# Shaping an antibody against a DHHA1 domain protein

A glutamate sits near the end of a helix, just ahead of a glycine-rich loop, in the DHHA1 domain protein of *Faecalibacterium duncaniae*. This protein is the target, and the binder is an antibody Fv. All structures and outcomes here come from computation, not measurement.

Target sequence: MEASFVAVQVGSGVNISARSLGAVNVQVIMESLGGGGHQTMAAAQLKHITPEAARARIQTAIDQYRESQKKPLSKNEPESRKKEKQG

Starting design: VH: QVQLVESGGGVVQPGRSLRLSCAASGFTLSSYSMHWVRQAPGKGLEWVAIIIQITGNDYYADSVKGRFTISRDNSKNTLHLQMNSLRAEDTAIYYCAREDQVIIGNQLAQYMNVWGQGTTVTVSS VL: QSVLTQPPSVSEAPRQRVTISCSGSSSKVDIDRVNWYQQFPGKAPKLLIYYNSYRASGVSDRFSGSKSGTSASLAISGLQSEDEAYYYCAAREFGNATRVFGGGTKLTVL

Computed backbone of the complex, before any changes:
């Protein structure tokens, strides 16, 4: 298991804890949900959401992270070192 | 062509409410985190609020917590800022901004890459 | 005062180089991921630099960004009168999705 995400209801919201063995950067995932942390341990606090809806949002963030790990096209290349764009 | 256009500004008395709108065109608003940023006359930029793309959760600067609410209407591709209990200190130009993001190395870069031209709110007695 | 500190103003002669600093408490703001914005009077801000040193599309290579310790810097070389504007650094606060701008720096080209 490369990463784990635990969602716990707290009041009207959900607290998410994320941990990874290192290959998955959970900081990126949690920051995209409005949280933060470290590359192997991070968290987010979601407001006014059920645990079921929170798990769906976590999956969306994971899916976006996986898509970004496929070679991003020109948007991610530093313009100063891109020879083909004269940049 | 990507564009943001704010509206709803005006002159109001302290204690009253206003609702600002920000119409997005050329992109799907719900695919991006969105911000409100304000600038009082002769002052610098002050970050006001964000709505997170994935969750729809909202976060605020301390100066507006409990009085302002950011929201989005995805069917109309429009961002809103509901401003209640307005004070003279809220007088400012209000900008909406689209947050773009990319991964650089092993970190997430998030930055406000598309801005509207602003709408002016004046709170005076 | 702002958790990101910038000098209120800087000035330098045409064709020279100027540096604008941005410093912050490393316990409150992520000074390792700083963005820079340019604003002309009466206009909306425009992104110049993201993630410390990456130029936004269409931004001249006369603008560069760097970072050292708890400080970030925007440098502008070959100064032109068209560079007179306000410059803001911005960063994310730790632990949540809130952002902060520095107080802004007015650049005057003499």
């Amino acid at each position: 298991m490369e990463a784990s995400f635990v969602a716990v209801q707290v009041g009207s919201g959900v607290n998410i804890s994320a941990r990874s063995l290192g290959a998955v950067n959970v900081q990126v995932i949690m920051e995209s949900l409005g949280g933060g942390g470290h590359q192997t341990m991070a968290a987010a606090q979601l407001k006014h959401i059920t645990p079921e809806a929170a798990r769906a949002r976590i999956q969306t963030a994971i899916d976006q992270y996986r898509e970004s790990q496929k070679k991003p096209l020109s948007k991610n290349e530093p313009e100063s070192r891109k020879k083909e764009k004269q940049g | 062509q990507v564009q943001l256009v704010e509206s709803g500004g005006g002159v109001v008395q302290p204690g009253r409410s206003l609702r600002l709108s920000c119409a997005a065109s050329g992109f799907t608003l719900s695919s991006y985190s969105m911000h409100w940023v304000r600038q009082a006359p002769g002052k610098g930029l002050e970050w006001v609020a964000i709505i997170i793309q994935i969750t729809g959760n909202d976060y605020y600067a301390d100066s507006v917590k409990g009085r302002f609410t950011i929201s989005r209407d995805n069917s109309k591709n429009t961002l809103h800022l509901q401003m209640n209990s307005l004070r003279a200190e809220d007088t400012a130009i209000y900008y909406c901004a689209r947050e773009d993001q990319v991964i650089i190395g092993n970190q997430l870069a998030q930055y406000m890459n598309v801005w509207g031209q602003g709408t002016t709110v004046t709170v005076s007695s | 005062q702002s958790v990101l500190t910038q000098p209120p103003s800087v000035s330098e002669a045409p064709r020279q180089r100027v540096t604008i600093s941005c410093s912050g408490s490393s316990s409150k703001v992520d000074i390792d991921r700083v963005n820079w914005y340019q604003q002309f009077p009466g206009k909306a801000p425009k992104l110049l630099i993201y993630y410390n040193s990456y130029r936004a599309s269409g931004v001249s290579d006369r603008f560069s960004g760097s970072k050292s310790g708890t400080s970030a810097s925007l440098a502008i070389s070959g100064l032109q009168s068209e560079d007179e504007a306000y410059y803001y650094c911005a960063a994310r606060e730790f632990g949540n999705a809130t952002r902060v701008f520095g107080g802004g720096t007015k650049l005057t080209v003499l």

HC and LC mark antibody heavy- and light-chain residues, numbered sequentially along each chain. Residues without a prefix belong to the target.

## Step 1

Q: HC Y32 and HC Y111 make no steady contact, and HC Q53 grazes Q64. What do HC Y32H, Q53K and Y111W do?

A: Predicted affinity is higher, and the swaps are kept. The new side chains engage no more than the old, though HC L108 now packs against S32. The benefit may be indirect.

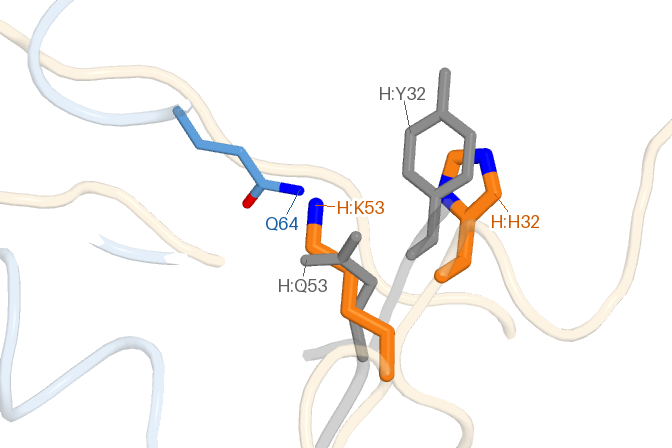
HC Q53K and Y32H near Q64, with old side chains gray, new ones orange and target residues blue. Dashes in these pictures mark polar contacts in a single prediction; the text goes by what most predictions agree on, which may be fewer bonds.

## Step 2

Q: HC N106 hydrogen-bonds to N25 through its backbone, while HC S33 and HC V102 lack steady contacts. How do HC S33N, V102A and N106G fare?

A: They are expected to enhance affinity and are carried forward. HC G106 keeps the bond, which needs no side chain, and HC A102 brushes L73. Packing on V28 and P78 is lost elsewhere, so contacts do not explain the gain.

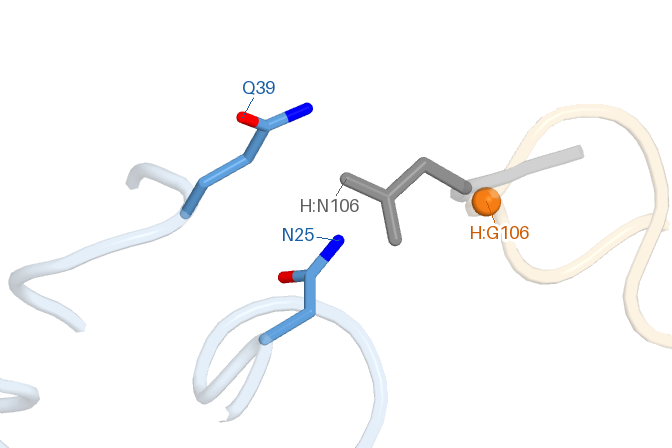
HC N106G with N25 and Q39.

## Step 3

Q: HC T55 rests on L46, HC G106 bonds to N25, and HC F27 has no steady partner. What follows from HC F27Q, T55D and G106L?

A: Predicted affinity is far lower. HC L106 adds packing on Q39, but the antibody moves, HC D55 leaves L46, and HC I54 loses its backbone bond to R57. A carboxylate may suit this hydrophobic spot poorly.

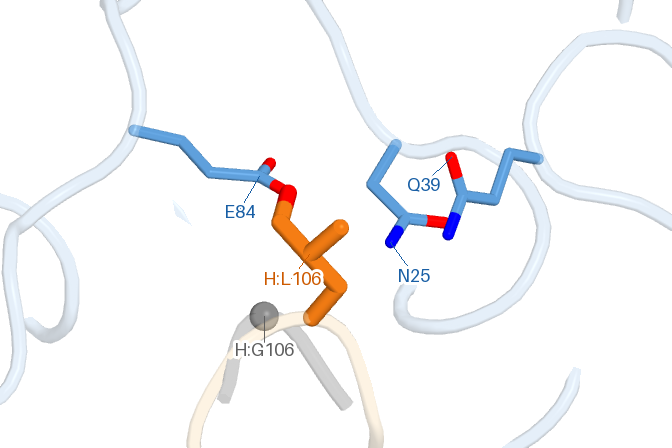
HC G106L with N25, Q39 and E84.

## Step 4

Q: HC Q101 skims E84, and LC N96 skims G34 and G35. Do HC Q101S and LC N96T matter?

A: Predicted affinity is about the same, so neither is kept. HC S101 has no steady contact, and LC T96 skims the same glycines. Both positions seem peripheral.

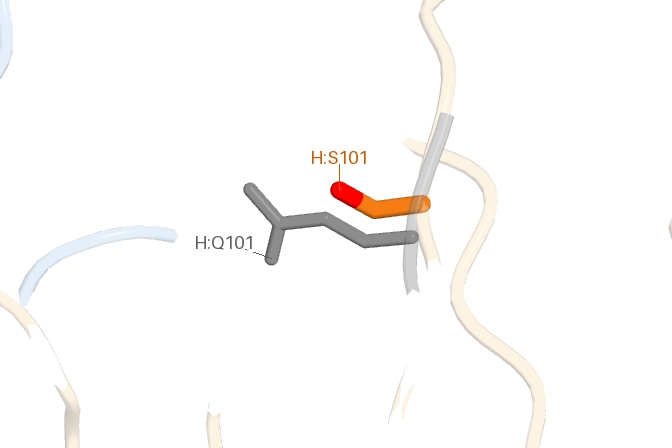
HC Q101S, with no target residue near enough to draw.

## Step 5

Q: HC I54 nestles among S32, L33, R57, T60, A61 and Q64, and HC L108 covers V28, E31 and S32. LC S57 grazes R81. What about HC I54L, HC L108Q and LC S57V?

A: The swaps are expected to reduce affinity. The antibody shifts, HC L54 retains only L33, T60 and A61, and HC Q108 only V28. LC V57 stays marginal. Isoleucine's branching may fit between the helices better, and glutamine offers less hydrophobic surface than leucine.

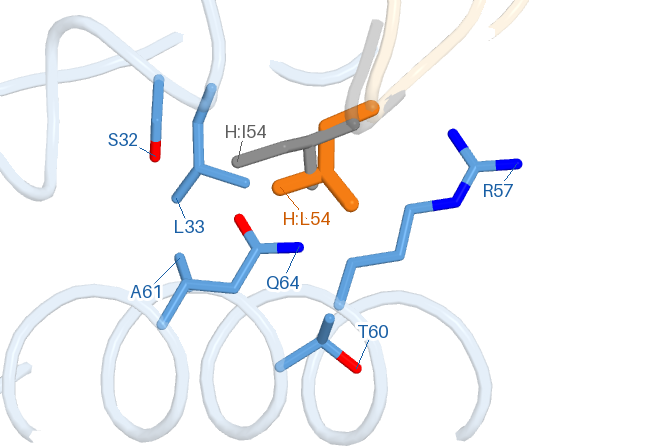
HC I54L among S32, L33, R57, T60, A61 and Q64.

## Step 6

Q: LC R92 lies against E31 and hydrogen-bonds to the G35 backbone, while LC N96 brushes the glycine loop. What happens with LC R92T and N96A?

A: Predicted affinity falls sharply. LC T92 has no steady contact and the pose changes, while LC A96 still brushes the loop. Threonine probably lacks the reach to replace arginine.

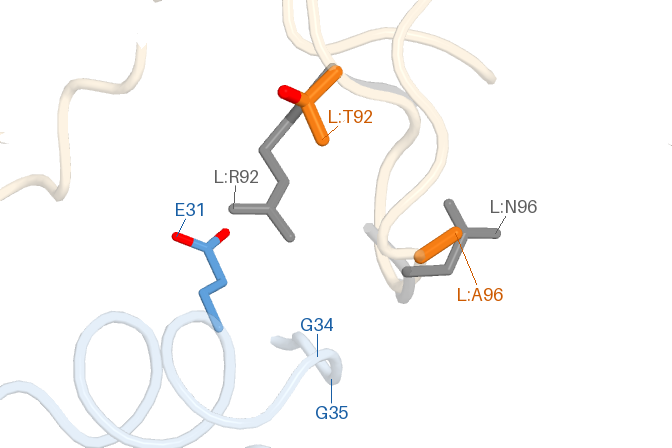
LC R92T and N96A with E31, G34 and G35.

## Step 7

Q: HC I52 packs against L33 and G34, HC A102 grazes L73, and LC R33 forms a salt bridge with E31. How do HC I52A, HC A102V and LC R33S compare?

A: Predicted affinity is much lower, and no reliable complex emerges. Losing hydrophobic bulk, the charge pair or both could be responsible.

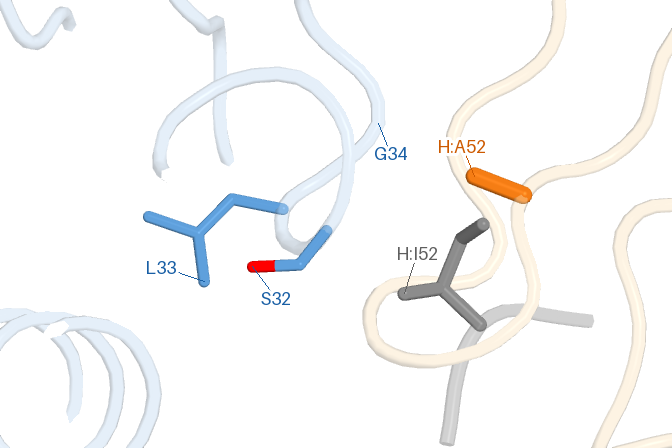
HC I52A with S32, L33 and G34.

## Step 8

Q: HC N57 packs on L46 and K47 and bonds to the K47 backbone. LC G95 skims the glycine loop, and HC H32 has no steady contact. What comes of HC H32D, HC N57L and LC G95H?

A: Predicted affinity hardly changes, and the best design so far stands. HC D32 gains a salt bridge with R81, and LC H95 skims more of the loop, but HC L57 keeps only L46. Gains and losses may cancel.

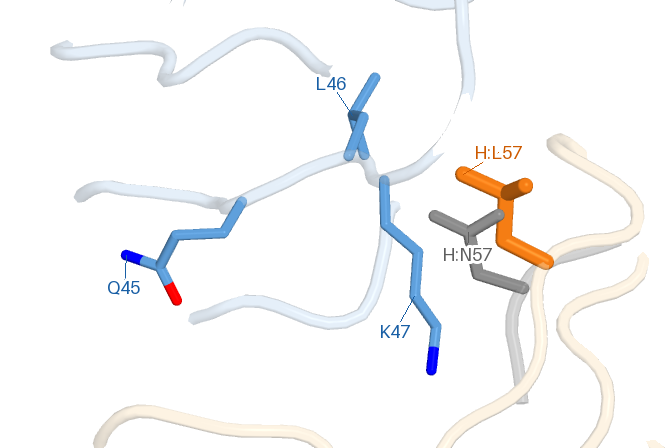
HC N57L with Q45, L46 and K47.

## Step 9

Q: LC R92 holds E31 and G35, LC S57 grazes R81, and HC N113 lacks a steady partner. What is the effect of HC N113Q, LC S57W and LC R92L?

A: They are expected to reduce affinity greatly. The antibody repositions, LC L92 only brushes E31, and the other new residues make no steady contact. Like threonine, leucine lacks the long, charged hydrogen-bond donor this spot seems to need.

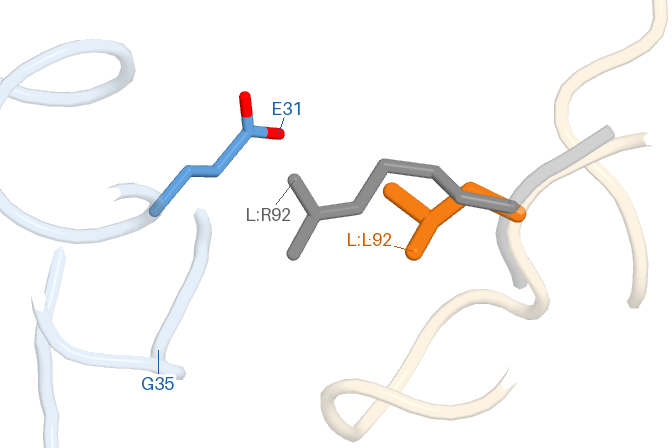
LC R92L with E31 and G35.

## Step 10

Q: HC Y59 bonds to the Q45 backbone and, like LC A97, packs against G34. LC R92 holds E31 and G35. What if HC Y59W, LC R92L and LC A97L come together?

A: Predicted affinity is far lower, with no dependable pose. Removing the arginine may suffice, though larger side chains could also crowd G34.

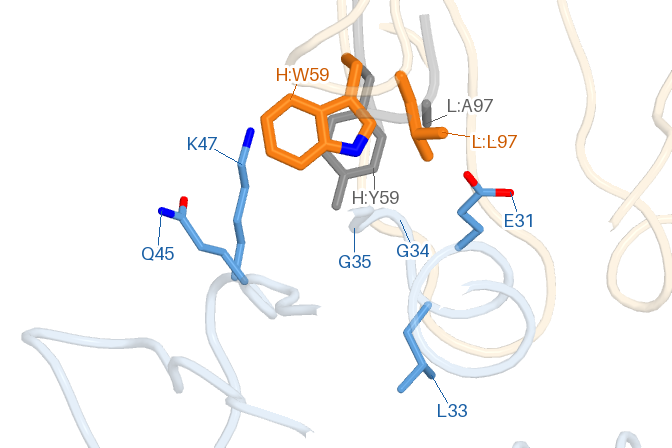
HC Y59W and LC A97L with E31, L33, G34, G35, Q45 and K47.

## Step 11

Q: HC T55 rests on L46, LC G95 skims the glycine loop, and HC G26 has no steady contact. How do HC G26Y, HC T55L and LC G95I fare?

A: Predicted affinity is lower. HC L55 also reaches I49 and R57, and new hydrogen bonds appear elsewhere. However, the antibody shifts, HC I52 leaves L33, and HC I54 loses S32 and its bond to R57. The added contacts apparently cannot repay those losses.

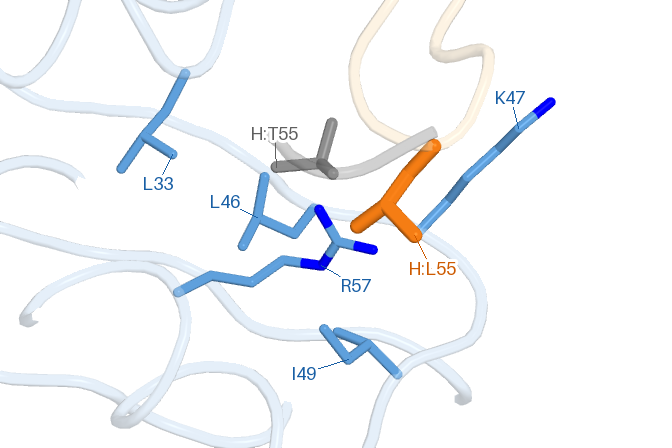
HC T55L with L33, L46, K47, I49 and R57.

## Step 12

Q: HC I54 lies between the helices bearing L33 and A61, whereas HC R98 has no steady contact. What do HC I54S and R98Y do?

A: Expect greatly reduced affinity. In the altered pose, HC S54 merely grazes R57, and HC Y98 stays unengaged. A small polar side chain probably leaves the groove unfilled.

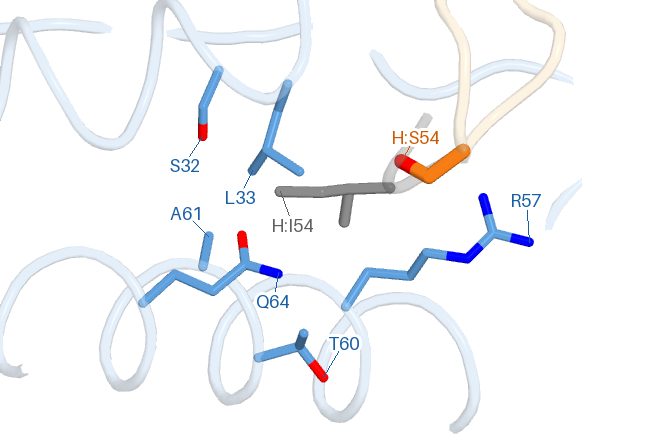
HC I54S among S32, L33, R57, T60, A61 and Q64.

## Step 13

Q: HC D58 holds K47 by a salt bridge and a backbone bond, HC G106 bonds to N25, and LC A97 sits against G34. What follows from HC D58S, HC G106Q and LC A97R?

A: Predicted affinity drops steeply. LC R97 still packs on G34, but the antibody moves, and both HC positions lose their partners. The missing polar links are a plausible cause.

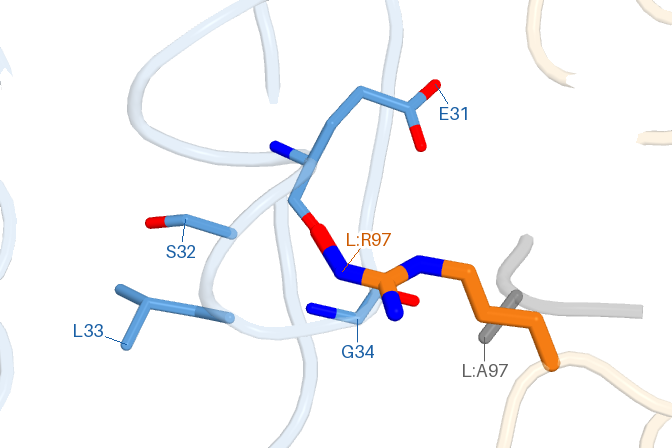
LC A97R with E31, S32, L33 and G34.

## Step 14

Q: HC Y59 packs against G34 and bonds to the Q45 backbone, while HC R98 is unengaged. What about HC Y59Q and R98H?

A: Predicted affinity is higher, making this the best design so far. HC Q59 bonds to the G34 backbone instead, HC T55 gains R57, and HC H98 has no steady contact. A flexible amide may suit the loop's exposed backbone.

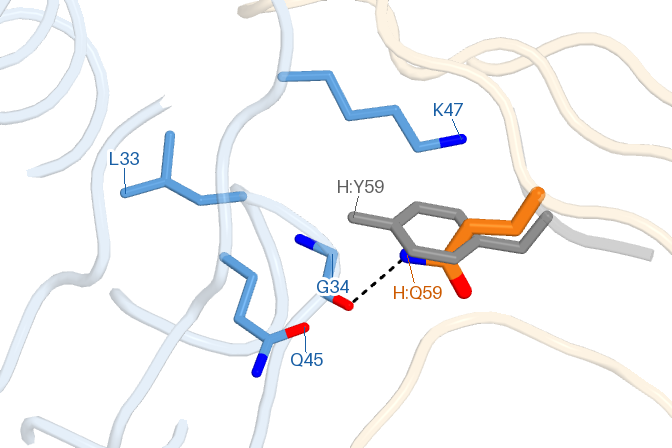
HC Y59Q with L33, G34, Q45 and K47.

## Step 15

Q: HC K53 grazes Q64, and HC G106 bonds to N25. How do HC K53T and G106F compare?

A: They are expected to reduce affinity markedly. HC F106 packs on V28, I29, S32 and Y65 in a different pose, but the N25 bond goes, and HC L108 leaves V28 and E31. HC T53 has no steady contact. The ring seems to displace existing contacts.

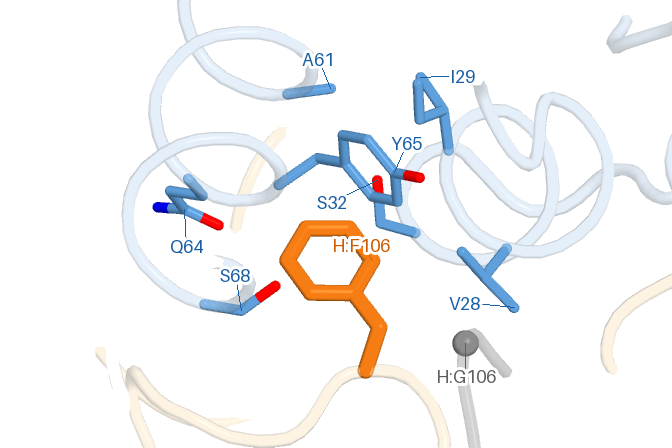
HC G106F with V28, I29, S32, A61, Q64, Y65 and S68, with the old binder overlaid on the new pose.

## Step 16

Q: HC Q59 bonds to the G34 backbone, and LC N96 skims G34 and G35. What happens with HC Q59Y and LC N96T?

A: Predicted affinity is lower. HC Y59 trades G34 for the Q45 backbone and packing on K47, while LC T96 skims the same glycines. Since LC N96T was part of a neutral step earlier, losing the glutamine is the likelier cause.

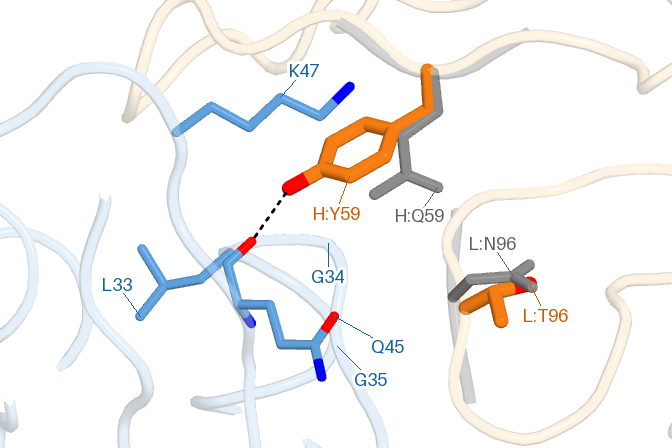
HC Q59Y and LC N96T with L33, G34, G35, Q45 and K47.

## Step 17

Q: LC A97 packs against G34 and shares a backbone hydrogen bond with it. HC D100 and framework residue LC Y50 lack steady contacts. What comes of HC D100Q, LC Y50N and LC A97L?

A: Predicted affinity is much lower, and no trustworthy pose is found. Leucine may crowd the close backbone approach, or the other swaps may disturb the antibody's own loops.

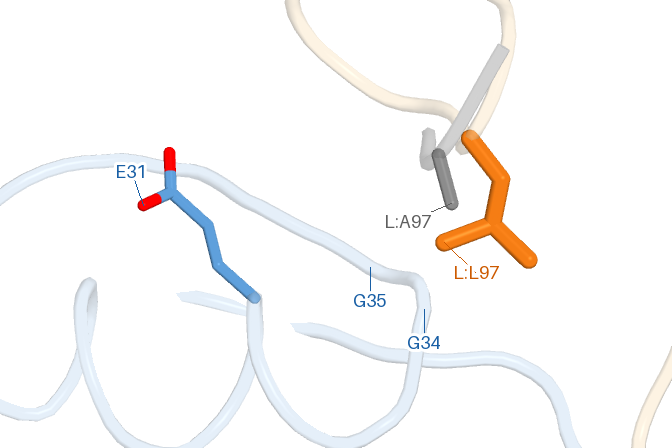
LC A97L with E31, G34 and G35, with the variant overlaid on the earlier design's pose.

## What the target wants

The best design comes from step 14 and carries HC Y32H, S33N, Q53K, Y59Q, R98H, V102A, N106G and Y111W. Its interface is confidently modelled, and its predicted affinity is far higher than at the start.

Final design: VH: QVQLVESGGGVVQPGRSLRLSCAASGFTLSSHNMHWVRQAPGKGLEWVAIIIKITGNDQYADSVKGRFTISRDNSKNTLHLQMNSLRAEDTAIYYCAHEDQAIIGGQLAQWMNVWGQGTTVTVSS VL: QSVLTQPPSVSEAPRQRVTISCSGSSSKVDIDRVNWYQQFPGKAPKLLIYYNSYRASGVSDRFSGSKSGTSASLAISGLQSEDEAYYYCAAREFGNATRVFGGGTKLTVL

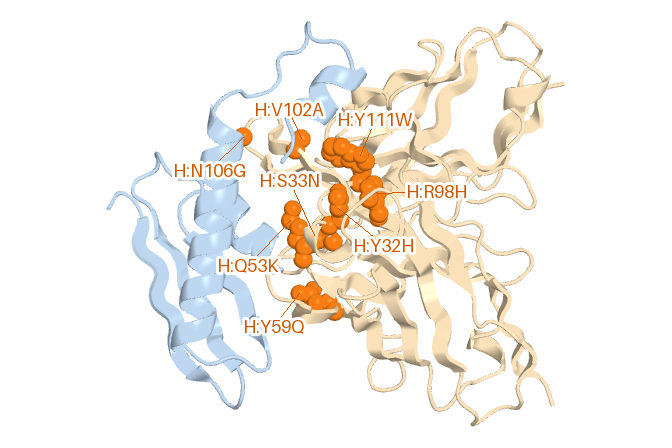
The final complex, with the target pale blue, the binder pale orange and changed side chains as orange spheres.

Because swaps came in groups, individual preferences are inferred. The predictions favor isoleucine at HC 54 between the helices, with hydrophobic support from HC I52 on L33 and from HC I103 and HC L108 on V28. Around E31 they favor arginines, with LC R33 forming a salt bridge and LC R92 also reaching the G35 backbone.

At G34, they favor a hydrogen-bonding glutamine at HC 59 and a small alanine at LC 97. Along the strand, compact HC T55 suits L46, acidic HC D58 pairs with K47, and HC N57 bonds to that lysine's backbone. Glycine at HC 106 suffices for the bond to N25.

The predictions argue against replacing HC I54 or LC R92, and against adding bulk at HC 55, HC 106 or LC 97. Extra contacts appear to be worth little when they pull the antibody out of its pose.